The target was a glycosyltransferase from Clostridium botulinum.

Target sequence: MIYWKLRKKGFNIAYVGYINFKKGPMLLLHAFKKIFDTDNRYKLHIAGTFDEDRYRLYFNQMIKELGLEKNIIFYGWQKDINKWLEDKNYLVCTSVLESQGLGIMEAMSKGIRPLIHNFVGAKEVYPEKYVWSSLDDIINIYK

Starting minibinder sequence: MKFPELTDEEAKKYVEDYVKKHGSYDAFVDFLIKNMDKMSNHTLGLLTRFMLEGARAGKINRSILDKFRRKLAEKAD

A model of the two together, with the target as the first chain:
């Protein structure tokens, strides 16, 4: 089957969306740091942009401080996100408020394993095995 | 038995035609729940995207959408 990838295991973690306060950008970095510390082959692929320069500056400073600059790749806005996701193994969601949008369901339909922060109501709509509350929890769901 | 592979345009039309014929996006969600195991990840992803884009403004019953999310999780395993 030409569109179905059999490799669901791998080291490529996707993030899709704006990088702003509402999406938990520091939570994203620390979650990835936790994963990266288990195996330095993991990469975080970011399809999205910052909506404020202050967040961009702070986010980039923290990437450097955490030693992650070689394993975090910025792609900017992706016109065809469905295609962009095809070679990813995981999708991380770090929103702390509001329901998760369409991206998680699209990723799951492609066989991508979601790593979902326990936003308000997350366990009511997604299986608990994909939901993490603490950074220690996340390393139990991505493998 | 496999569901046919669809292009972007075919998937969009499939959703639109199905909803027009059956009267609701809830009916299409139920269709997906019953047939997703017969679909490629690509085709299911496209149908899911176009269904959700078309159903904006809360046209899908929460209960059936929650059931759909749970079925998707089984496929992601």
């Amino acid at each position: 089957m030409i569109y179905w990838k059999l490799r669901k295991k791998g080291f490529n973690i996707a993030y899709v969306g704006y990088i702003n306060f509402k999406k938990g950008p520091m939570l994203l970095l620390h979650a990835f740091k936790k994963i990266f510390d288990t195996d330095n082959r993991y990469k975080l692929h970011i399809a999205g942009t910052f909506d404020e320069d202050r967040y961009r500056l702070y986010f980039n400073q923290m990437i450097k401080e955490l030693g992650l600059e070689k394993n975090i790749i910025f792609y900017g806005w992706q016109k065809d996100i469905n295609k962009w996701l095809e070679d990813k193994n995981y999708l991380v969601c770090t929103s702390v408020l509001e329901s998760q949008g369409l991206g998680i369901m699209e990723a799951m339909s492609k066989g991508i394993r979601p790593l979902i922060h326990n936003f308000v109501g997350a366990k009511e709509v997604y299986p608990e095995k994909y939901v993490w509350s603490s950074l220690d929890d996340i390393i139990n769901i991505y493998k | 038995m496999k569901f046919p592979e669809l292009t972007d345009e075919e998937a969009k039309k499939y959703v639109e035609d199905y909803v027009k014929k059956h009267g609701s996006y809830d009916a299409f969600v139920d269709f997906l729940i019953k047939n997703m195991d017969k679909m490629s990840n690509h085709t299911l992803g496209l149908l899911t995207r176009f269904m959700l884009e078309g159903a904006r403004a809360g046209k899908i019953n929460r209960s059936i959408l929650d059931k759909f999310r749970r079925k998707l999780a089984e496929k992601a395993d």

Every structure and outcome here came from a prediction model, and none was measured in an assay.

The first variant carried L65M, in helix 4 of the binder. Relative to the starting design, which served as the template, the edit was predicted to disfavor complex formation. L65 had only grazed target M105, and with the longer, more flexible methionine the binder could not be placed reliably. So light a contact did not explain the loss.

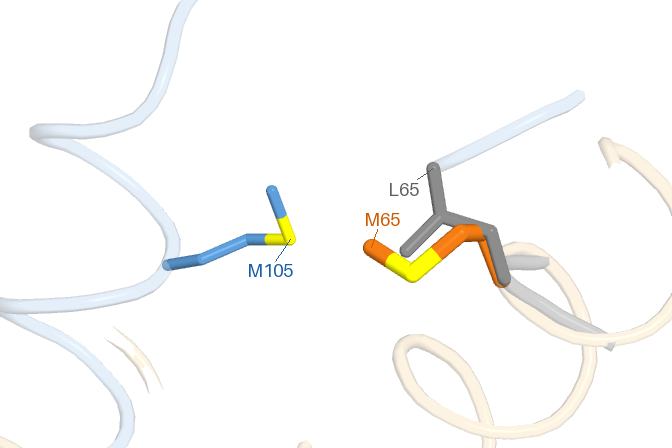
L65M beside target M105, with the variant laid onto the template's pose, the old side chain gray, the new one orange and the target residue blue. Each close-up shows one of several predicted models, with close polar atoms joined by dashes; some don't hold up in repeat predictions, and the text doesn't count them.

Introducing H42L into helix 3 decreased the binder's predicted affinity. H42 had lain at the edge of target N82, E86 and K110, and the variant had no dependable binding mode. Those neighbors are all polar or charged, so they may have suited a histidine better than a purely nonpolar side chain.

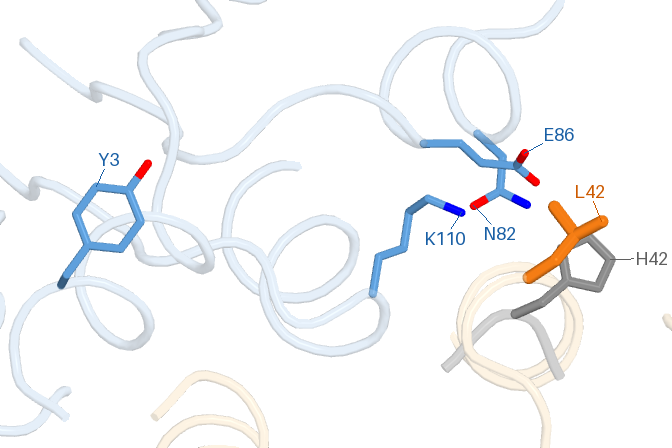
H42L with target Y3, N82, E86 and K110.

G45L, a turn further along helix 3, weakened the modelled association relative to the template. The glycine had made glancing contact with target N82, E106 and S109, whereas the leucine variant's placement was uncertain. A branched hydrocarbon may have been a poor partner for this polar patch, where it could offer no hydrogen bond.

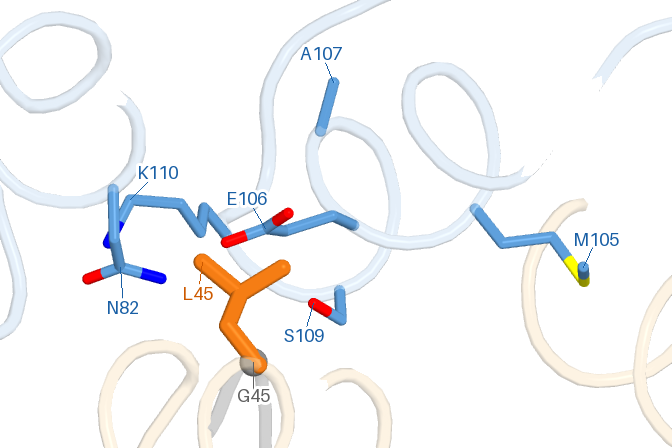
G45L laid onto the template's pose, with target N82, E106, S109 and K110 among its neighbors.

When G45L was paired with R69Y, the predicted consequence for complex formation was a loss. Binder G45 had only skimmed the surface, but R69 in helix 4 had rested against target M105, V125 and Y126. No trustworthy complex emerged, and since G45L was unfavorable by itself, the pair said little about the tyrosine.

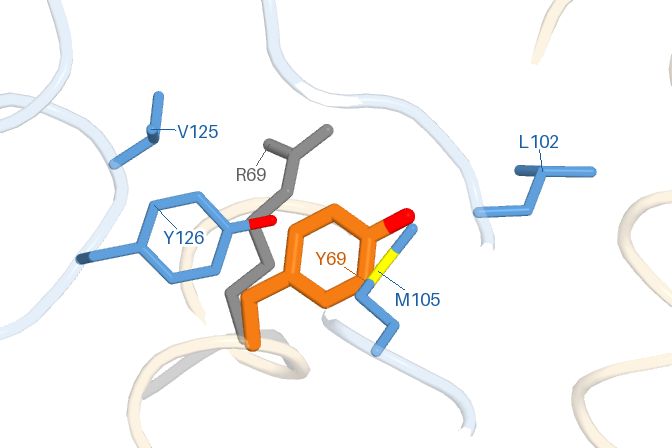
R69Y in the double variant, laid onto the template's pose, with target L102, M105, V125 and Y126.

The L72Y variant was predicted to engage the target less strongly than the template did. From helix 4, L72 had nestled against M105, M108 and S109, which share one face of a target helix. The model could not settle on a position for the variant, perhaps because a larger, hydroxyl-tipped ring did not fit a site that leucine already filled.

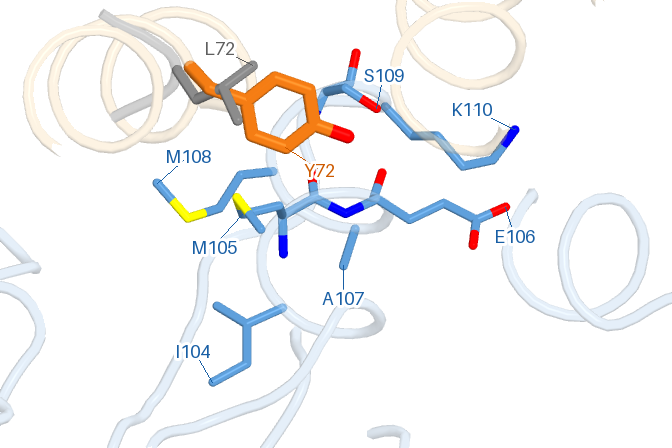
L72Y laid onto the template's pose, with the target stretch from I104 to K110.

In the predictions, D66V in helix 4 seemed to leave complex formation about where it was. D66 had brushed target V125, and the valine made no lasting contact. A backbone hydrogen bond appeared between binder D77 and target R113 without evident benefit. Position 66 looked peripheral, and the edit was not kept.

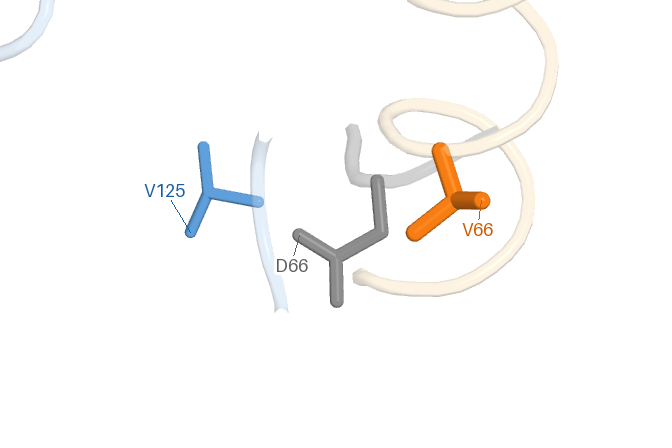
D66V beside target V125.

Introducing N41E and L52M together, both in helix 3, lowered the computed affinity. N41 had leaned on target W4 and K110 and hydrogen-bonded to the K110 backbone, while L52 had covered target L102 and M105. The variant gave no reliable contacts to compare. Glutamate lacks the hydrogen-bond donor of asparagine's amide, which could have mattered, but neither edit could be blamed individually.

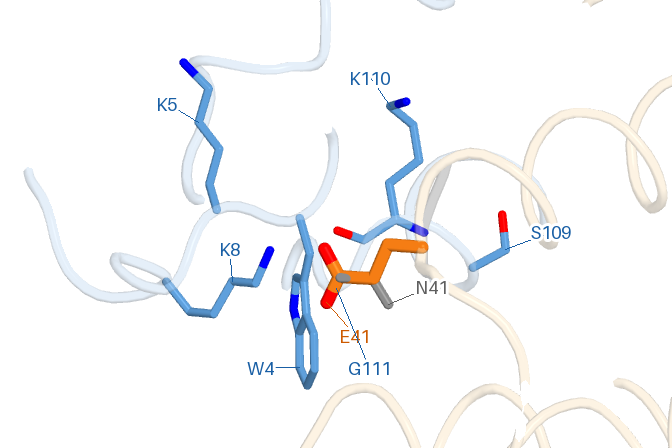
N41E in the double variant, laid onto the template's pose, with target W4, K5, K8, S109, K110 and G111.

On its own, R69Y weakened the predicted association relative to the template. The arginine's fit against target M105, V125 and Y126 gave way to a poorly defined complex. Arginine can lay its flexible aliphatic stem along nonpolar neighbors while keeping its charge exposed, and a rigid ring probably could not follow the same path.

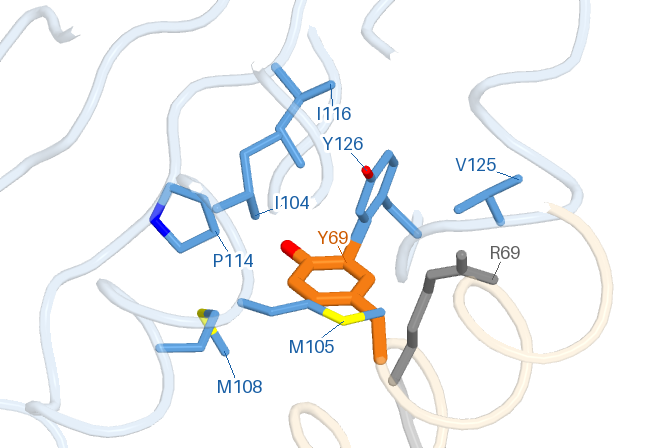
R69Y among target residues including M105, M108, V125 and Y126.

For G45Y, the computed effect on complex formation was essentially nil. Where glycine had hardly reached the target, tyrosine lay against its N82, E106 and K110, so there was room for a large side chain. Binder R56 also gained contact with target L102, but binder L72 came off target M105 and binder D77 lost its hydrogen bond to target Y130. These changes may have cancelled, and the starting design remained the template.

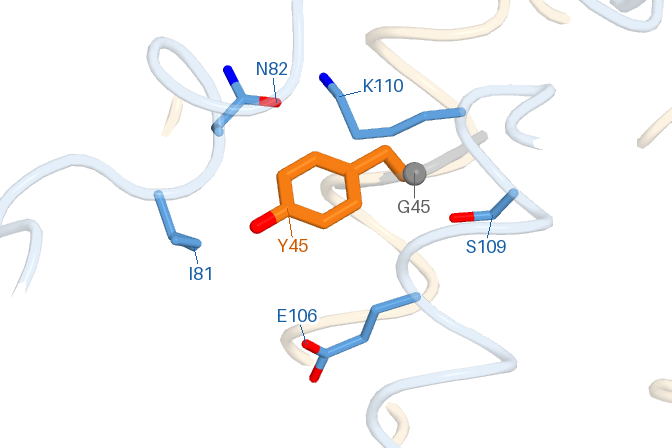
G45Y with target I81, N82, E106, S109 and K110.

The L46T variant was predicted to engage the target far more strongly than the template did. In helix 3, L46 had merely grazed target N82, whereas threonine formed a hydrogen bond with it. A small hydroxyl-bearing side chain plausibly suited that amide better than leucine had, although one bond may not account for so large a gain. The hydrogen bond from binder D77 to target Y130 was lost and was apparently dispensable. This variant became the template.

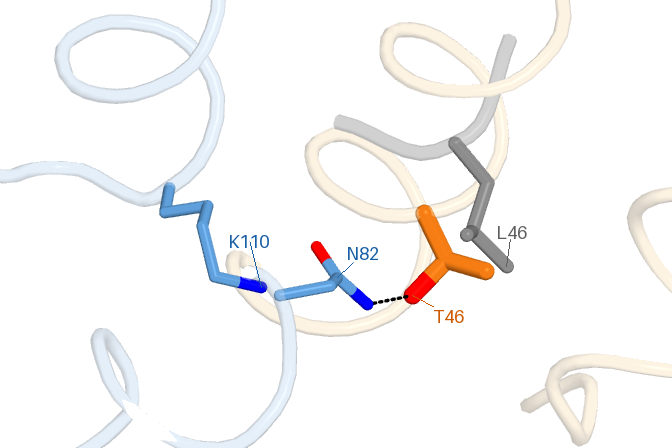
L46T with target N82 and K110.

Relative to the new template, A55V in helix 3 was predicted to disfavor complex formation. A55 had sat against target L102, but valine, though larger, held no steady contact. The salt bridge between binder R49 and target D80 also disappeared, suggesting that the β-branched side chain had shifted the way the helix lay.

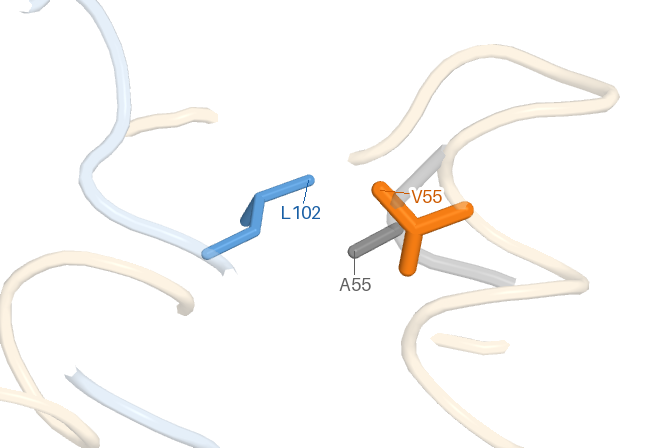
A55V beside target L102.

Introducing K75Y into helix 4 left the predicted affinity about unchanged. Lysine and tyrosine both rested on target W4, while binder F68 lost its contact with target M105. The ring seemed to offer no net advantage over lysine's aliphatic stem, and the template kept K75.

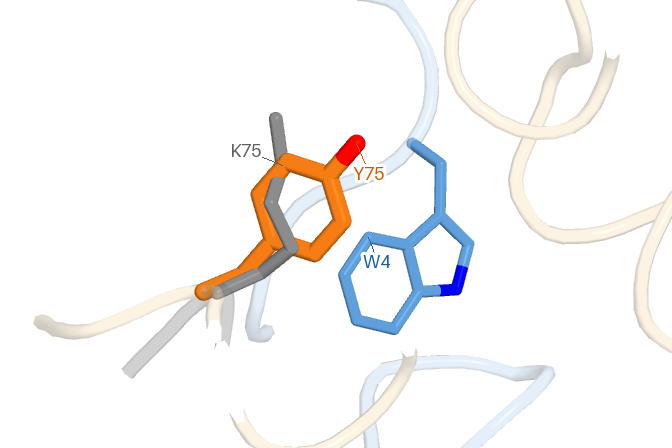
K75Y beside target W4.

T48L, in helix 3, greatly weakened the modelled association relative to the template. T48 had fitted against target S109, and with leucine no convincing complex formed. Contact between such small side chains suggested that the two helices passed closely here, leaving little room for anything longer.

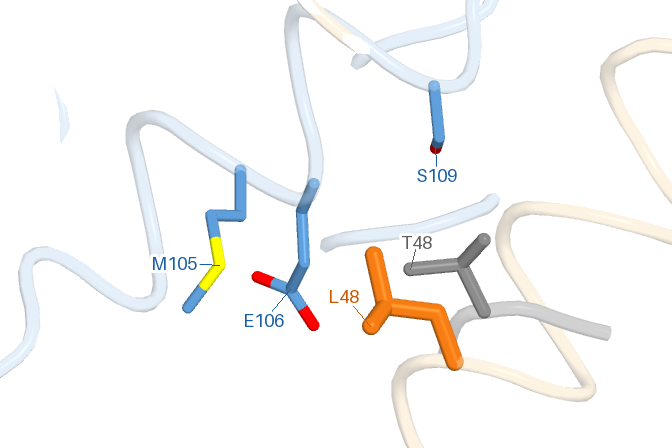
T48L with target M105, E106 and S109.

For K38N, in the binder loop before helix 3, the predicted consequence was a large loss in complex formation. K38 had made only marginal contact with target Y3, yet the asparagine variant could not be positioned with any certainty. The contacts did not explain this, though a change in the loop's shape or charge might have contributed.

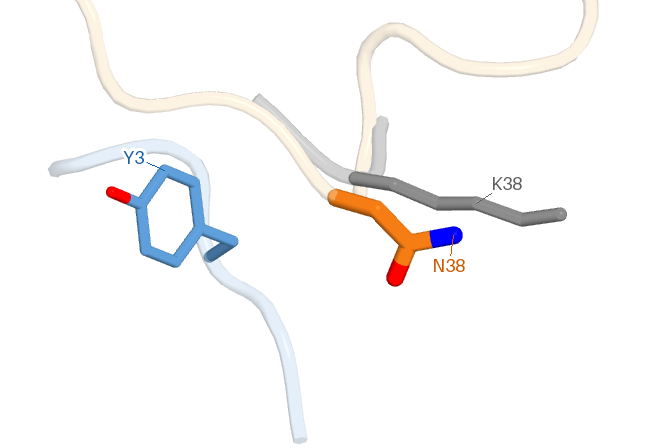
K38N beside target Y3.

The R56W variant was computed to engage the target far less strongly than the template did. R56, in helix 3, had lain across target L102, and the tryptophan left the binding mode unresolved. With target E106 nearby, a flexible, positively charged side chain probably suited the site better than a broad, neutral indole.

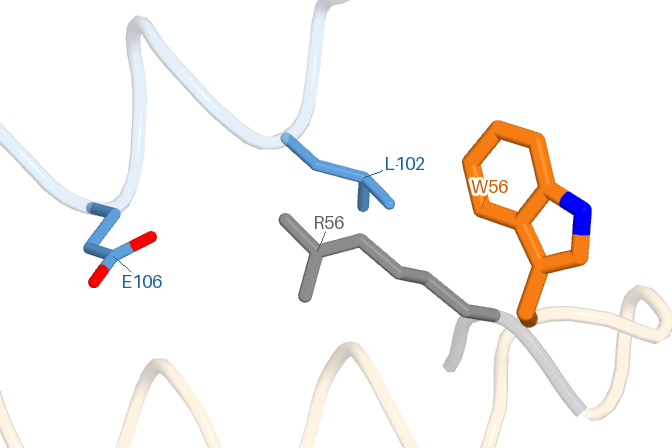
R56W with target L102 and E106.

Relative to the template, L52K seemed in the model to disfavor complex formation. L52 had pressed against target L102 and E106. Lysine kept the L102 contact and formed a salt bridge with E106, and binder A76 gained contact with target L6. The contacts alone therefore did not explain the loss, but taking a charge out of water may have cost more than the salt bridge repaid.

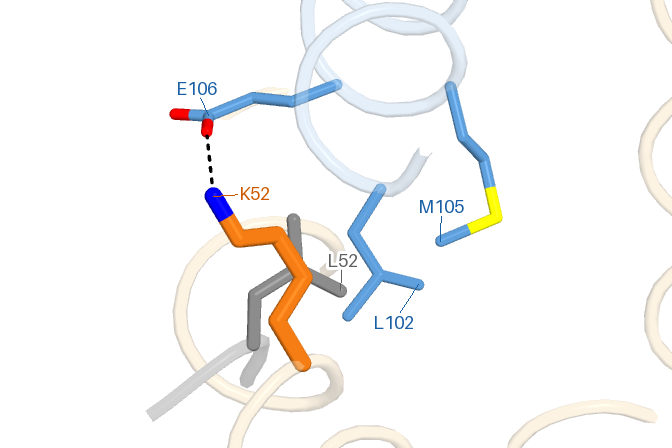
L52K with target L102, M105 and E106.

Introducing K75R and A76L together at the end of helix 4 increased the predicted affinity. K75 had rested on target W4, whereas arginine only skimmed target W4, K5 and L6. A76 had scarcely reached target L6, K129 and Y130, but leucine settled among target R7, M108, G111, I112 and Y130.

The surroundings rearranged too. Binder K2 met target W4, and binder A73 gained a backbone hydrogen bond with target Y130. Binder N41 left target W4 and moved its hydrogen bond from the target's K5 backbone to that of L6, while binder M39 lost its backbone pairing with W4. Filling a largely nonpolar hollow with leucine was a plausible source of the gain, but the edits were not tested separately. Both went into the template.

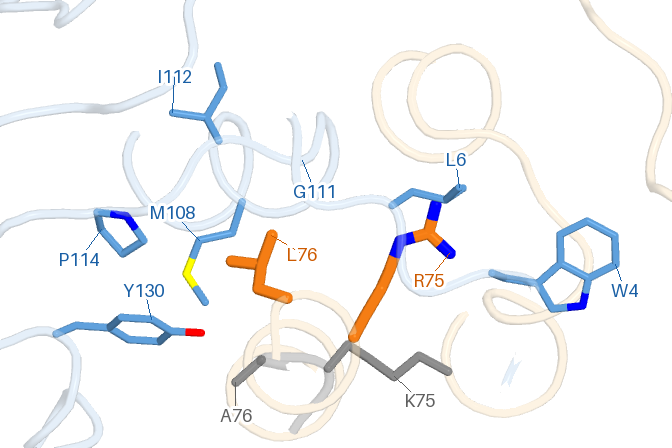
K75R and A76L with target W4, L6, M108, G111, I112, P114 and Y130.

Relative to that template, R75L strengthened the predicted association. Leucine lay against target W4, which arginine had only brushed. Binder M39 recovered its backbone pairing with W4, and binder N41 returned to W4 and to the target's K5 backbone, releasing L6. Binder K2 came off W4, and binder H42 lost a hydrogen bond to target E86. A compact nonpolar partner for the indole probably helped seat the target's N-terminal loop, and the edit was kept.

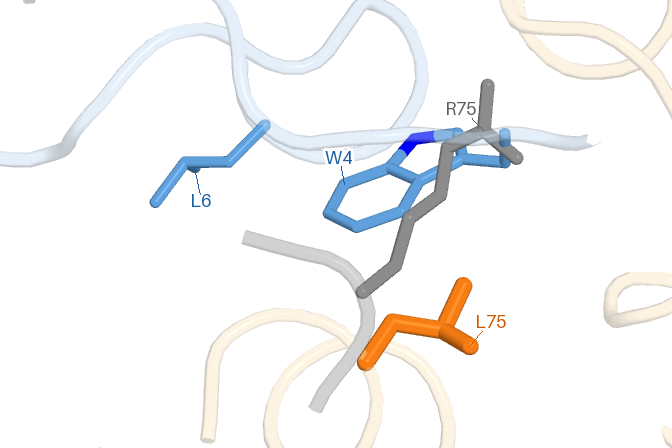
R75L with target W4 and L6.

The best design overall thus carried L46T, K75L and A76L. It was predicted to bind far better than the starting design, with a confidently modelled interface.

Final sequence: MKFPELTDEEAKKYVEDYVKKHGSYDAFVDFLIKNMDKMSNHTLGTLTRFMLEGARAGKINRSILDKFRRKLAELLD

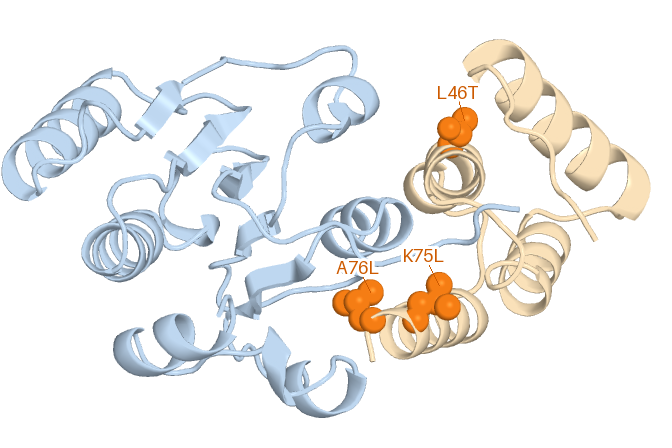
The whole final complex, with the target pale blue, the binder pale orange and the side chains changed by L46T, K75L and A76L as orange spheres.

Taken together, the predictions favored a binder that laid mostly aliphatic side chains along the target helix from L102 to S109. Binder L52, L65, R69 and L72, joined by the aromatic F68, carried that surface, with small residues at binder 48 and 55 where the fit looked close. Leucines at binder 75 and 76 extended the nonpolar contact to target W4, M108, P114 and Y130.

Around this core, the predictions favored polar partners. Binder M39 and N41 hydrogen-bonded to the target's backbone, and binder R49 and R56 formed salt bridges with target D80 and E106, respectively. Threonine at binder 46 brought the one large gain, although its hydrogen bond to target N82 was not among the final design's main contacts.

The predictions argued against aromatic rings at binder 56, 69 and 72, added bulk at 48 and 55, lysine at 52, methionine at 65, and leucine at 42 or 45, facing the polar patch around target N82. They also favored keeping binder K38 over asparagine, a reminder that a residue with little contact was not necessarily free to change.